# Shaping an antibody Fv against a bacterial monooxygenase family protein

A surface that mixes charged and polar groups with methionines and other nonpolar side chains poses a double problem: a binder has to cover the greasy parts while replacing the water it strips from the rest. Here that surface belongs to an antibiotic biosynthesis monooxygenase family protein from Gammaproteobacteria.

The target, possibly one domain of the protein: MSNVIEIVQFQTKKGVQSTDFIRAAEPIGSWVMAQPGFLYRSLSQDEQGVWRDVVYWNSMDDAKKASEAFMREHGQSDFMTMIETSSVEMNHSCVVQSQMAECN

The starting Fv: VH: QVQLQQSGAELVRPGTSVKMSCKAAGYSFTNYQMGWIKQRPGHGLEWIGDIYPSYGSTNYNEKFKVKATLTADTSSVTAYMQLSSLTSEDSAIYYCTRYYELRIQYWGQGTLVTVSA VL: DIVMTQSPSSLAMSVGQKVTLSCKSSQSLYNYFFGMDFLAWYQQKPGQSPKMLVYFASKRASGVPDRFIGSGSGTDFTLTISSVQAEDLADYFCQQYYKSPETFGAGTKLELK

The predicted pose of the binder on its target:
């Protein structure tokens, strides 16, 4: 079984401030850390305002189960309602190499 | 029981402003987006915008961005919409709506606005 | 903006007949991340506010009778009323909530004949 990267790219709704969205994302971060197979997550925004939510999962099955649980448990979350739905793109990649910096 | 109680009908002159209210009950006001919809005979239903009461963040249909101002008062559990520079095209029924899981789940009873010279 | 086109504009039916209402969007409402089409159907009786019947194209809202069946995907959607009741006489609207601004179809008026 290979580890899987889930990459979700999206924009927020026009009136949503980045600071409000980051605050809304905090409960999602806590939730995803508790999901079976969770390895690592980063949420970033580029200079064009596009968000990327990148999650490493132990397996594709874990990624799929977490996605189903997310919609069920967080479909009404501030995080979810601030996202412009039509902008959402997702893909998965199998991890073939990975390196991590040492903790200081 | 979710309830959205809107303010009464308004008869107003062109060029003035009107502010209508939507009082919420039966749920946690700050946990749900509140939207506003315009309905005119022959023009159907138009989305004006929504507001996120906990943050005060608003999203507007570009068509209404200058016309409408959305606010919320968490202490009175009430959402407001102000329409400015009224014309006869603003005569309509205006609904407040409460969202759930990205969709409109509840509608207020509507506020009729009549703009008359 | 996504244009929503409904047909027919009106329809006269007898109690007990099957009714099929059409709604087409100018672009796909399907999102593969959510696995859903962001399409809703509403009923509006004279003098009343709209009431949601169906969301995500095919899911019936709480308290809506089994005779209301949403189907379709992508750009083509239908609302079927399997056996029309007298209380079903109303205007029916489809709505996309996929892309801002949310937009509605012009509606179909269902009349008893």
């Amino acid at each position: 079984m290979s580890n899987v990267i889930e990459i979700v790219q999206f924009q927020t709704k026009k009136g949503v401030q980045s600071t409000d969205f980051i605050r809304a994302a905090e409960p999602i971060g806590s939730w995803v850390m508790a999901q079976p197979g969770f390895l690592y997550r980063s949420l970033s925004q580029d200079e064009q305002g596009v968000w990327r939510d990148v999650v490493y999962w132990n397996s594709m099955d874990d990624a799929k189960k977490a996605s189903e649980a997310f919609m069920r448990e967080h479909g009404q979350s501030d995080f979810m309602t601030m996202i412009e739905t039509s902008s959402v793109e997702m893909n998965h990649s199998c991890v073939v190499q990975s390196q991590m910096a040492e903790c200081n | 029981q979710v309830q959205l109680q809107q303010s009464g009908a308004e008869l107003v002159r062109p060029g003035t402003s009107v502010k209508m209210s939507c009082k919420a009950a039966g749920y946690s006001f700050t946990n749900y987006q509140m939207g506003w919809i315009k309905q005119r005979p022959g023009h159907g239903l138009e989305w004006i915008g929504d507001i996120y009461p906990s943050y005060g963040s608003t999203n507007y249909n570009e068509k209404f961005k200058v016309k409408a101002t959305l606010t919320a008062d968490t202490s009175s559990v009430t959402a407001y919409m102000q329409l400015s520079s009224l014309t006869s095209e603003d005569s309509a029924i205006y609904y407040c709506t409460r969202y759930y899981e990205l969709r409109i789940q509840y509608w207020g009873q509507g506020t009729l606005v009549t703009v008359s010279a | 903006d996504i244009v929503m086109t409904q047909s027919p504009s009106s329809l006269a039916m007898s109690v007990g007949q099957k009714v099929t209402l059409s709604c087409k969007s100018s672009q796909s409402l399907y999102n593969y991340f959510f696995g859903m089409d962001f399409l809703a159907w509403y009923q509006q009786k004279p003098g009343q506010s709209p009431k949601m019947l169906v969301y995500f194209a095919s899911k019936r809202a709480s308290g809506v009778p089994d005779r209301f069946i949403g189907s379709g995907s992508g750009t083509d959607f239908t609302l079927t009323i399997s056996s029309v009741q007298a209380e079903d006489l109303a205007d029916y609207f489809c709505q996309q909530y996929y892309k801002s601004p949310e937009t509605f179809g012009a509606g179909t008026k269902l009349e008893l004949k």

Every gain, loss and tie below, like every structure, is a computed estimate and not a measurement. Binder residues are labelled VH or VL and numbered sequentially along each chain, without an antibody numbering scheme.

## Round 1: VL Tyr98Thr

VL Tyr98Thr lowers predicted affinity relative to the start. The swap trades a broad aromatic ring in CDR-L3 for a short, branched alcohol. Neither design is placed reliably on the target, so no particular contact can be blamed.

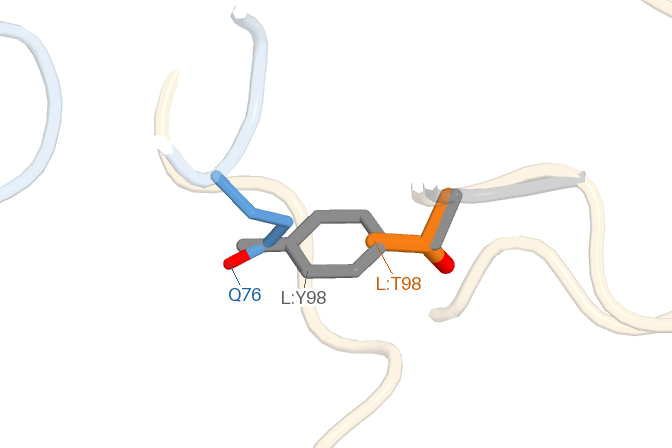
VL Tyr98Thr near target Gln76, with the old binder overlaid on the new pose, the old side chain gray, the new one orange and the target blue. These views use one predicted model apiece and draw its polar contacts as dashes; a bond that most other predictions lack is treated as absent in the text.

## Round 2: VH Tyr55Arg

VH Tyr55Arg also underperforms the start in silico. A flexible cation replaces a flat ring in CDR-H2. The ring may be useful, but with the binding geometry unsettled, that is only an inference.

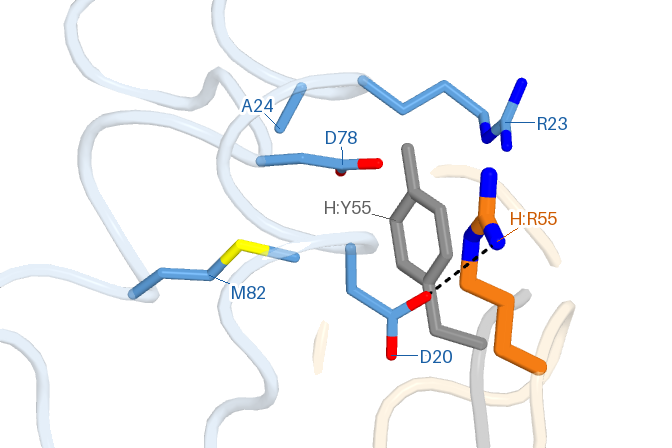
VH Tyr55Arg with target Asp20, Arg23, Ala24, Asp78 and Met82.

## Round 3: VL Phe38Pro + VL Lys99Asn

With VL Phe38Pro + VL Lys99Asn, predicted affinity is lower. Proline removes a ring and a backbone hydrogen-bond donor from CDR-L1, while asparagine removes a charge from CDR-L3. There is no dependable complex to show which matters.

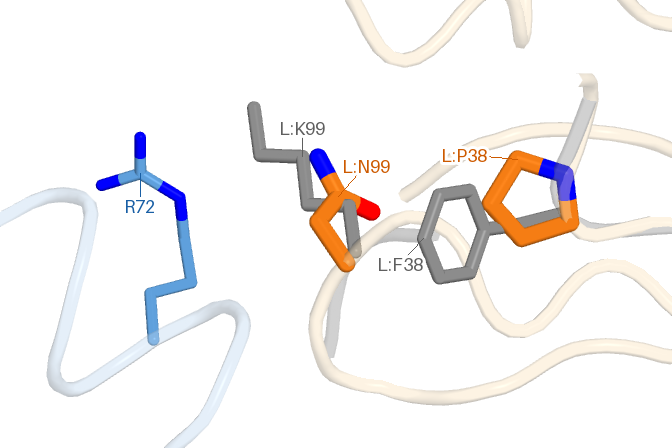
VL Phe38Pro + VL Lys99Asn and target Arg72, with the old binder overlaid on the new pose.

## Round 4: VH Tyr100Phe + VH Leu102His

The CDR-H3 pair VH Tyr100Phe + VH Leu102His underperforms in silico. One swap deletes a hydroxyl and the other makes a hydrophobic position polar. The docking remains too uncertain to explain the loss.

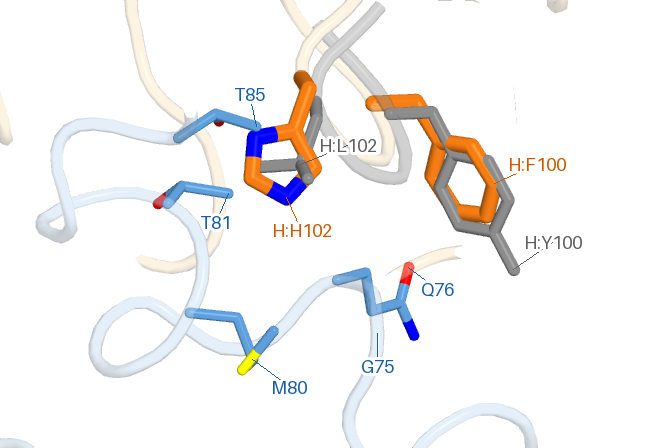
VH Tyr100Phe + VH Leu102His with target Gly75, Gln76, Met80, Thr81 and Thr85.

## Round 5: VL Asn31Ser + VL Tyr98His

VL Asn31Ser + VL Tyr98His gives lower predicted affinity than the start. Both side chains shrink, in CDR-L1 and CDR-L3 respectively. Contacts remain unresolved, though a second loss involving VL Tyr98 suggests that the tyrosine is worth keeping.

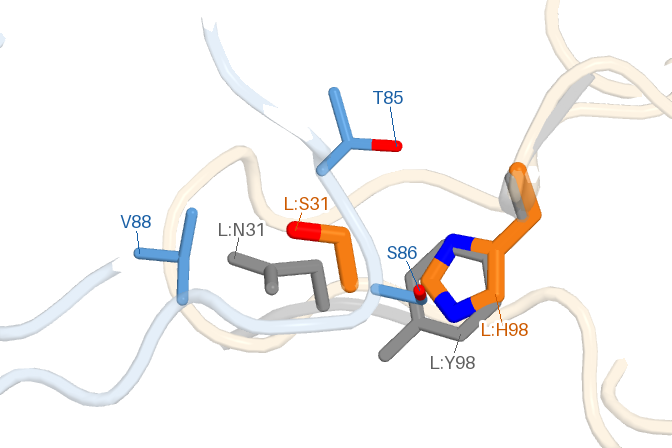
VL Asn31Ser + VL Tyr98His beside target Thr85, Ser86 and Val88.

## Round 6: VH Tyr99Phe + VL Asn31Phe

VH Tyr99Phe + VL Asn31Phe leaves predicted affinity about the same. Making CDR-H3 and CDR-L1 more hydrophobic does not settle the Fv on the target, and the start remains the best design so far.

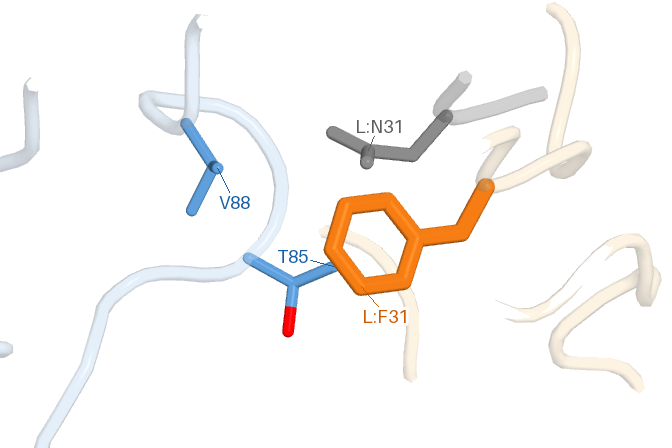
VL Asn31Phe beside target Thr85 and Val88.

## Round 7: VL Tyr32Ser

VL Tyr32Ser outperforms the start in silico and is carried forward. The complex is now defined well enough to read, yet this CDR-L1 serine makes no consistent contact with the target. Perhaps the bulky tyrosine hinders the approach of neighbouring residues.

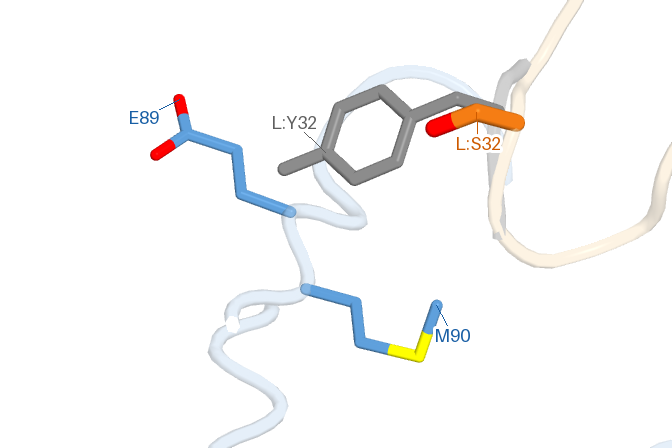
VL Tyr32Ser with target Glu89 and Met90.

## Round 8: VH Tyr52Trp + VL Tyr98Arg

For VH Tyr52Trp + VL Tyr98Arg, predicted affinity is far lower than for the best design so far. Beforehand, VH Tyr52 in CDR-H2 lies against target Thr81 and Met82 and hydrogen-bonds to the Thr81 backbone. VL Tyr98 covers target Thr85 and Ser86, with a main-chain hydrogen bond to the latter. The variant loses its defined placement, suggesting that at least one tyrosine fits closely.

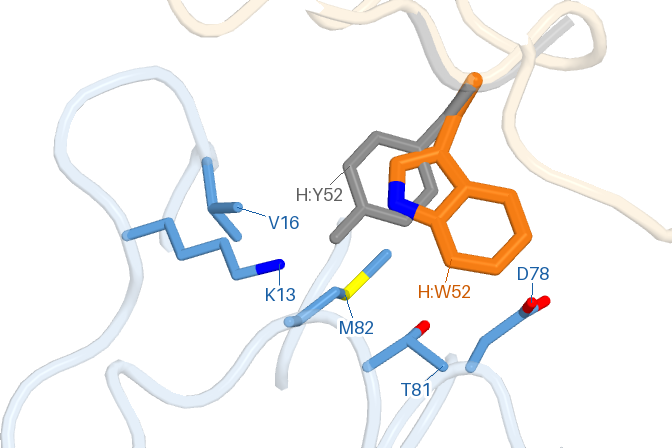
VH Tyr52Trp overlaid on the earlier pose, with target Lys13, Val16, Asp78, Thr81 and Met82.

## Round 9: VH Tyr32Arg + VL Lys99Phe

VH Tyr32Arg + VL Lys99Phe roughly ties in silico and is not kept. In CDR-H1, arginine rests on target Gln76 as tyrosine does, while VL Phe99 adds target Glu84 to the existing Ser86 contact. Elsewhere, VH gains contacts with target Asp78 and loses some with Gln76, so the effects may cancel.

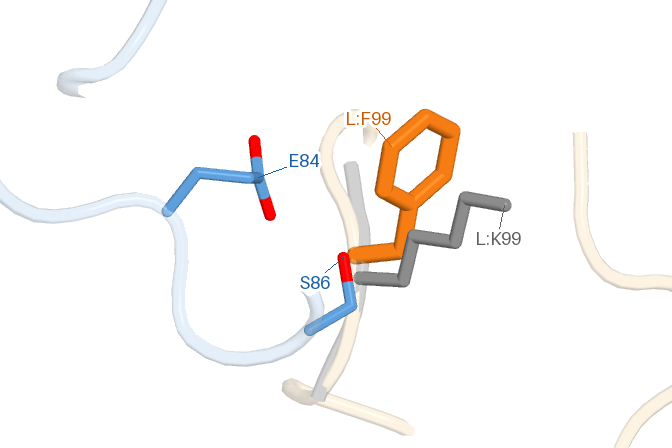
VL Lys99Phe beside target Glu84 and Ser86.

## Round 10: VL Asn31Ser + VL Phe38Trp

VL Asn31Ser + VL Phe38Trp lowers predicted affinity. The asparagine hydrogen-bonds to the target backbone at Thr85 and Val88, whereas serine, probably too short, finds no lasting partner. Tryptophan preserves the phenylalanine's contact with Thr85. CDR-H1 also loses contacts with target Gln76, and either swap could contribute.

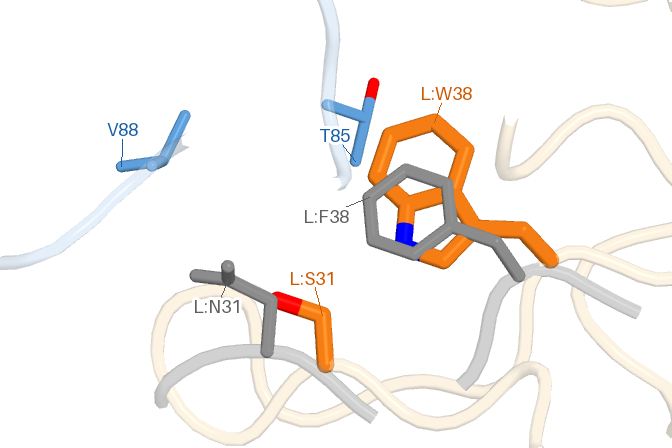
VL Asn31Ser + VL Phe38Trp with target Thr85 and Val88.

## Round 11: VH Tyr32Ser

With VH Tyr32Ser, predicted affinity is higher, and the swap is kept. Where tyrosine leans on target Gln76, serine hydrogen-bonds to target Asp78 through both side chain and backbone. A small hydroxyl plausibly lets the carboxylate approach the loop. Nearby, the side chains of VH Thr30 and VH Asn31 gain hydrogen bonds to the Gln76 backbone.

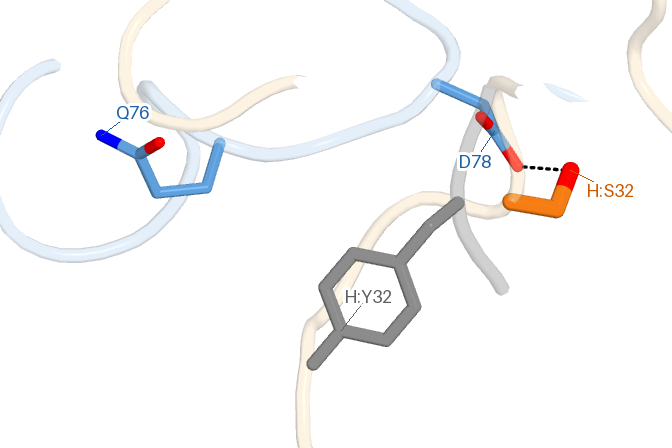
VH Tyr32Ser with target Gln76 and Asp78.

## Round 12: VH Arg103Phe + VL Lys59Thr

VH Arg103Phe + VL Lys59Thr outperforms the best design so far in silico, and both swaps stay. The CDR-H3 arginine has no stable target partner, but phenylalanine lies across target Met71, Gly75 and Gln76, although VH Thr30 lets go of Gln76. VL position 59, in CDR-L2, is unengaged either way. Burial of the ring is the likelier explanation, though this round cannot separate the two.

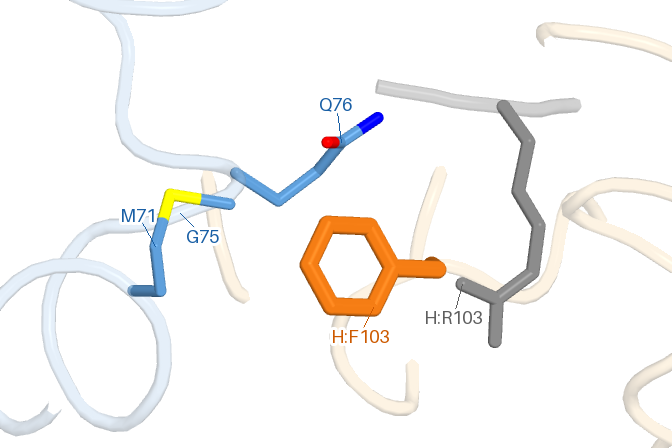
VH Arg103Phe with target Met71, Gly75 and Gln76, the old binder overlaid on the new pose.

## Round 13: VH Tyr55His + VL Phe33Tyr

VH Tyr55His + VL Phe33Tyr sends predicted affinity far lower. VH Tyr55 spans target Asp20, Arg23, Ala24, Asp78 and Met82, while VL Phe33 in CDR-L1 meets target Val8, Val88 and Met90. After the swaps, the Fv cannot be placed reliably. Histidine may cover too little, or the added hydroxyl may be costly among nonpolar neighbours.

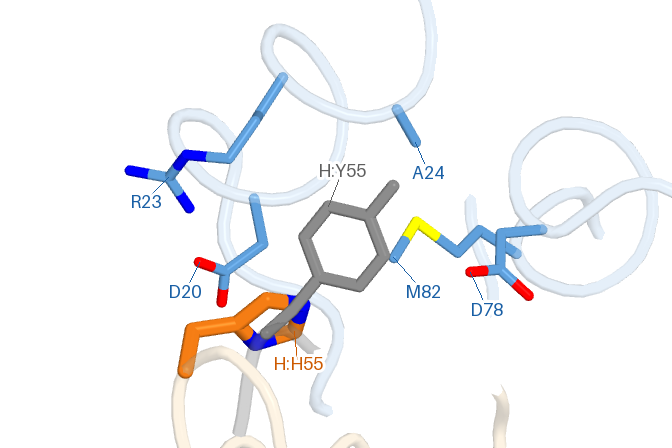
VH Tyr55His among target Asp20, Arg23, Ala24, Asp78 and Met82.

## Round 14: VH Phe103Asn

On its own, VH Phe103Asn underperforms in silico. The small amide keeps none of the ring's contacts with target Met71, Gly75 and Gln76. This supports the idea that phenylalanine contributes through packing, beyond simply removing the original arginine's charge.

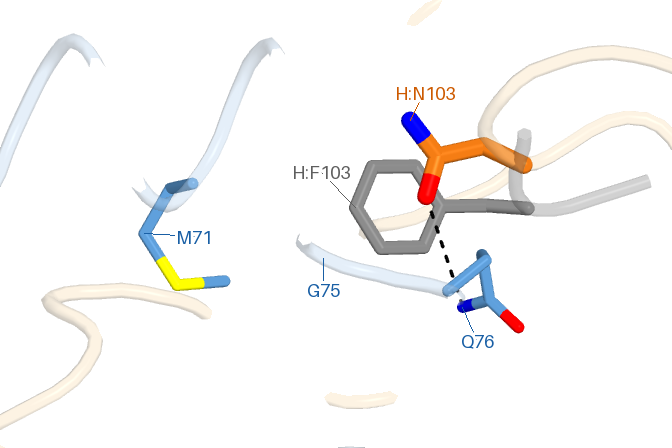
VH Phe103Asn beside target Met71, Gly75 and Gln76.

## Round 15: VL Lys99His

VL Lys99His has lower predicted affinity, so lysine stays. Histidine retains the contact with target Ser86 and even adds a hydrogen bond to it. Across the interface, however, VH Ser32 loses its bonds to target Asp78 and VH Asn31 its bond to target Gln76. These losses may outweigh the gains, which include a backbone bond from VH Gln33 to Asp78.

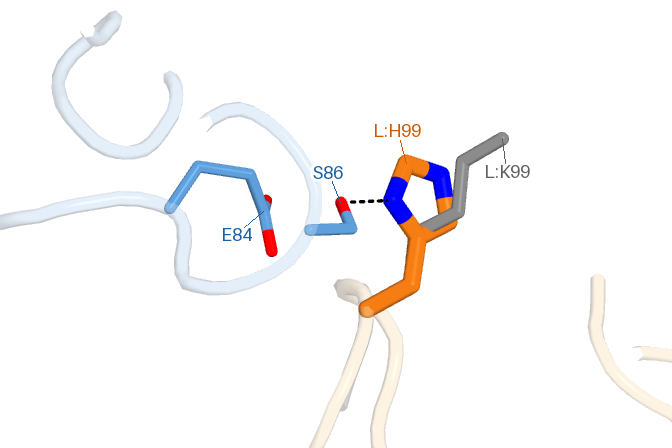
VL Lys99His with target Glu84 and Ser86.

## Round 16: VH Gln33Leu + VL Asn31Phe

VH Gln33Leu + VL Asn31Phe raises predicted affinity and becomes the best design so far. Leucine in CDR-H1 keeps glutamine's contact with target Thr81. VL Phe31 exchanges hydrogen bonds to the target backbone for packing against Met80, Thr85 and Val88, while VL Phe33 and VL Phe34 shift onto target Phe70. An aromatic cluster plausibly suits this patch. The same VL swap was part of the tie in round 6, however, so its partner or the background probably matters.

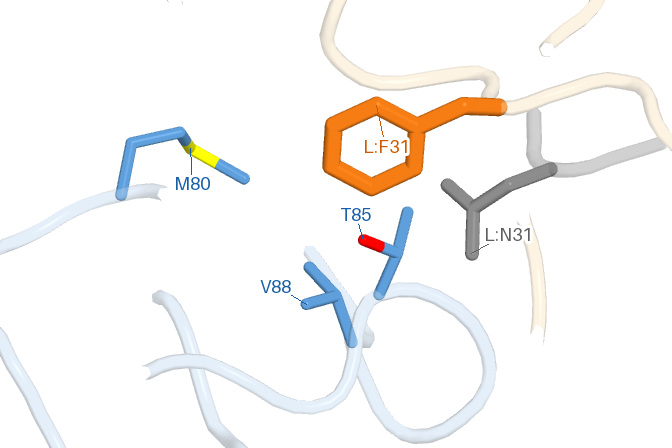
VL Asn31Phe with target Met80, Thr85 and Val88.

## Round 17: VL Phe33Asp

VL Phe33Asp underperforms by a wide margin in silico. The ring touches target Phe70 and Met90, but aspartate retains only Met90. VL Phe31 also loses target Met80, and VL Phe34 loses Phe70. A carboxylate is expensive to dehydrate and appears to unsettle the whole cluster.

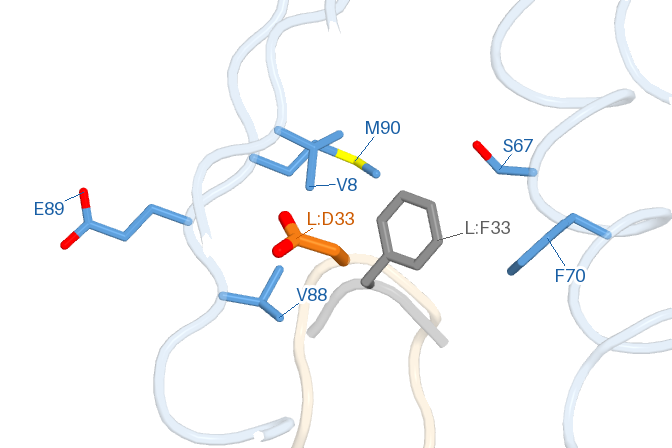
VL Phe33Asp among target Val8, Ser67, Phe70, Val88, Glu89 and Met90.

## Round 18: VH Ser54Arg

With VH Ser54Arg, predicted affinity is far lower. This CDR-H2 serine only grazes target Arg23, and the variant has no well-defined position on the target. Crowding and repulsion between the two arginines are plausible causes.

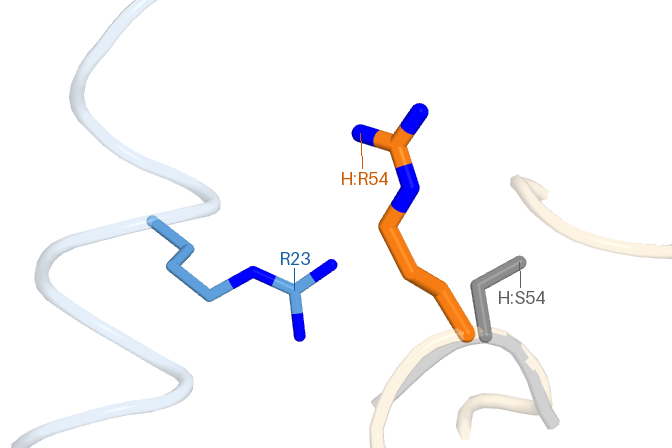
VH Ser54Arg overlaid on the earlier pose, beside target Arg23.

## The final design and what the target wants

The best design overall comes from round 16 and has far higher predicted affinity than the start, with a confidently modelled interface. It carries VH Tyr32Ser + VH Gln33Leu + VH Arg103Phe + VL Asn31Phe + VL Tyr32Ser + VL Lys59Thr.

Its sequence: VH: QVQLQQSGAELVRPGTSVKMSCKAAGYSFTNSLMGWIKQRPGHGLEWIGDIYPSYGSTNYNEKFKVKATLTADTSSVTAYMQLSSLTSEDSAIYYCTRYYELFIQYWGQGTLVTVSA VL: DIVMTQSPSSLAMSVGQKVTLSCKSSQSLYFSFFGMDFLAWYQQKPGQSPKMLVYFASTRASGVPDRFIGSGSGTDFTLTISSVQAEDLADYFCQQYYKSPETFGAGTKLELK

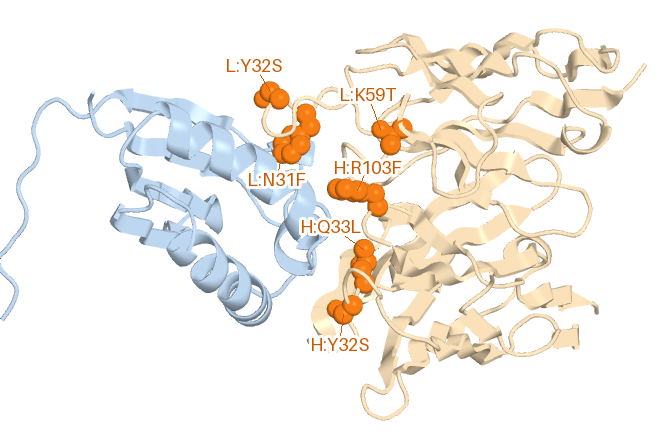
The final complex, with the target pale blue, the binder pale orange and the changed side chains as orange spheres.

The predictions favor nonpolar rings over the target's hydrophobic patch: VL Phe31, Phe33 and Phe34 together cover target Phe70, Met71, Met80, Val88 and Met90, while VH Phe103 rests on target Gly75 and Gln76. They also favor keeping VH Tyr52 at target Thr81 and Met82, VH Tyr55 against the helix bearing target Arg23, and VL Tyr98 at target Thr85 and Ser86, although much of that evidence comes from paired swaps.

Around those rings, the models prefer small side chains: serine at VH 32 to bond with target Asp78, and at VL 32 and VH 54, apparently to leave room. Further polar links join VH Ser57 to target Asp20, VL Ser100 to target Glu84, and VH Glu62 to target Lys14. The predictions argue against a charge in the aromatic cluster, a bulky cation beside target Arg23, and any local hydrogen bond gained at the expense of the CDR-H1 network.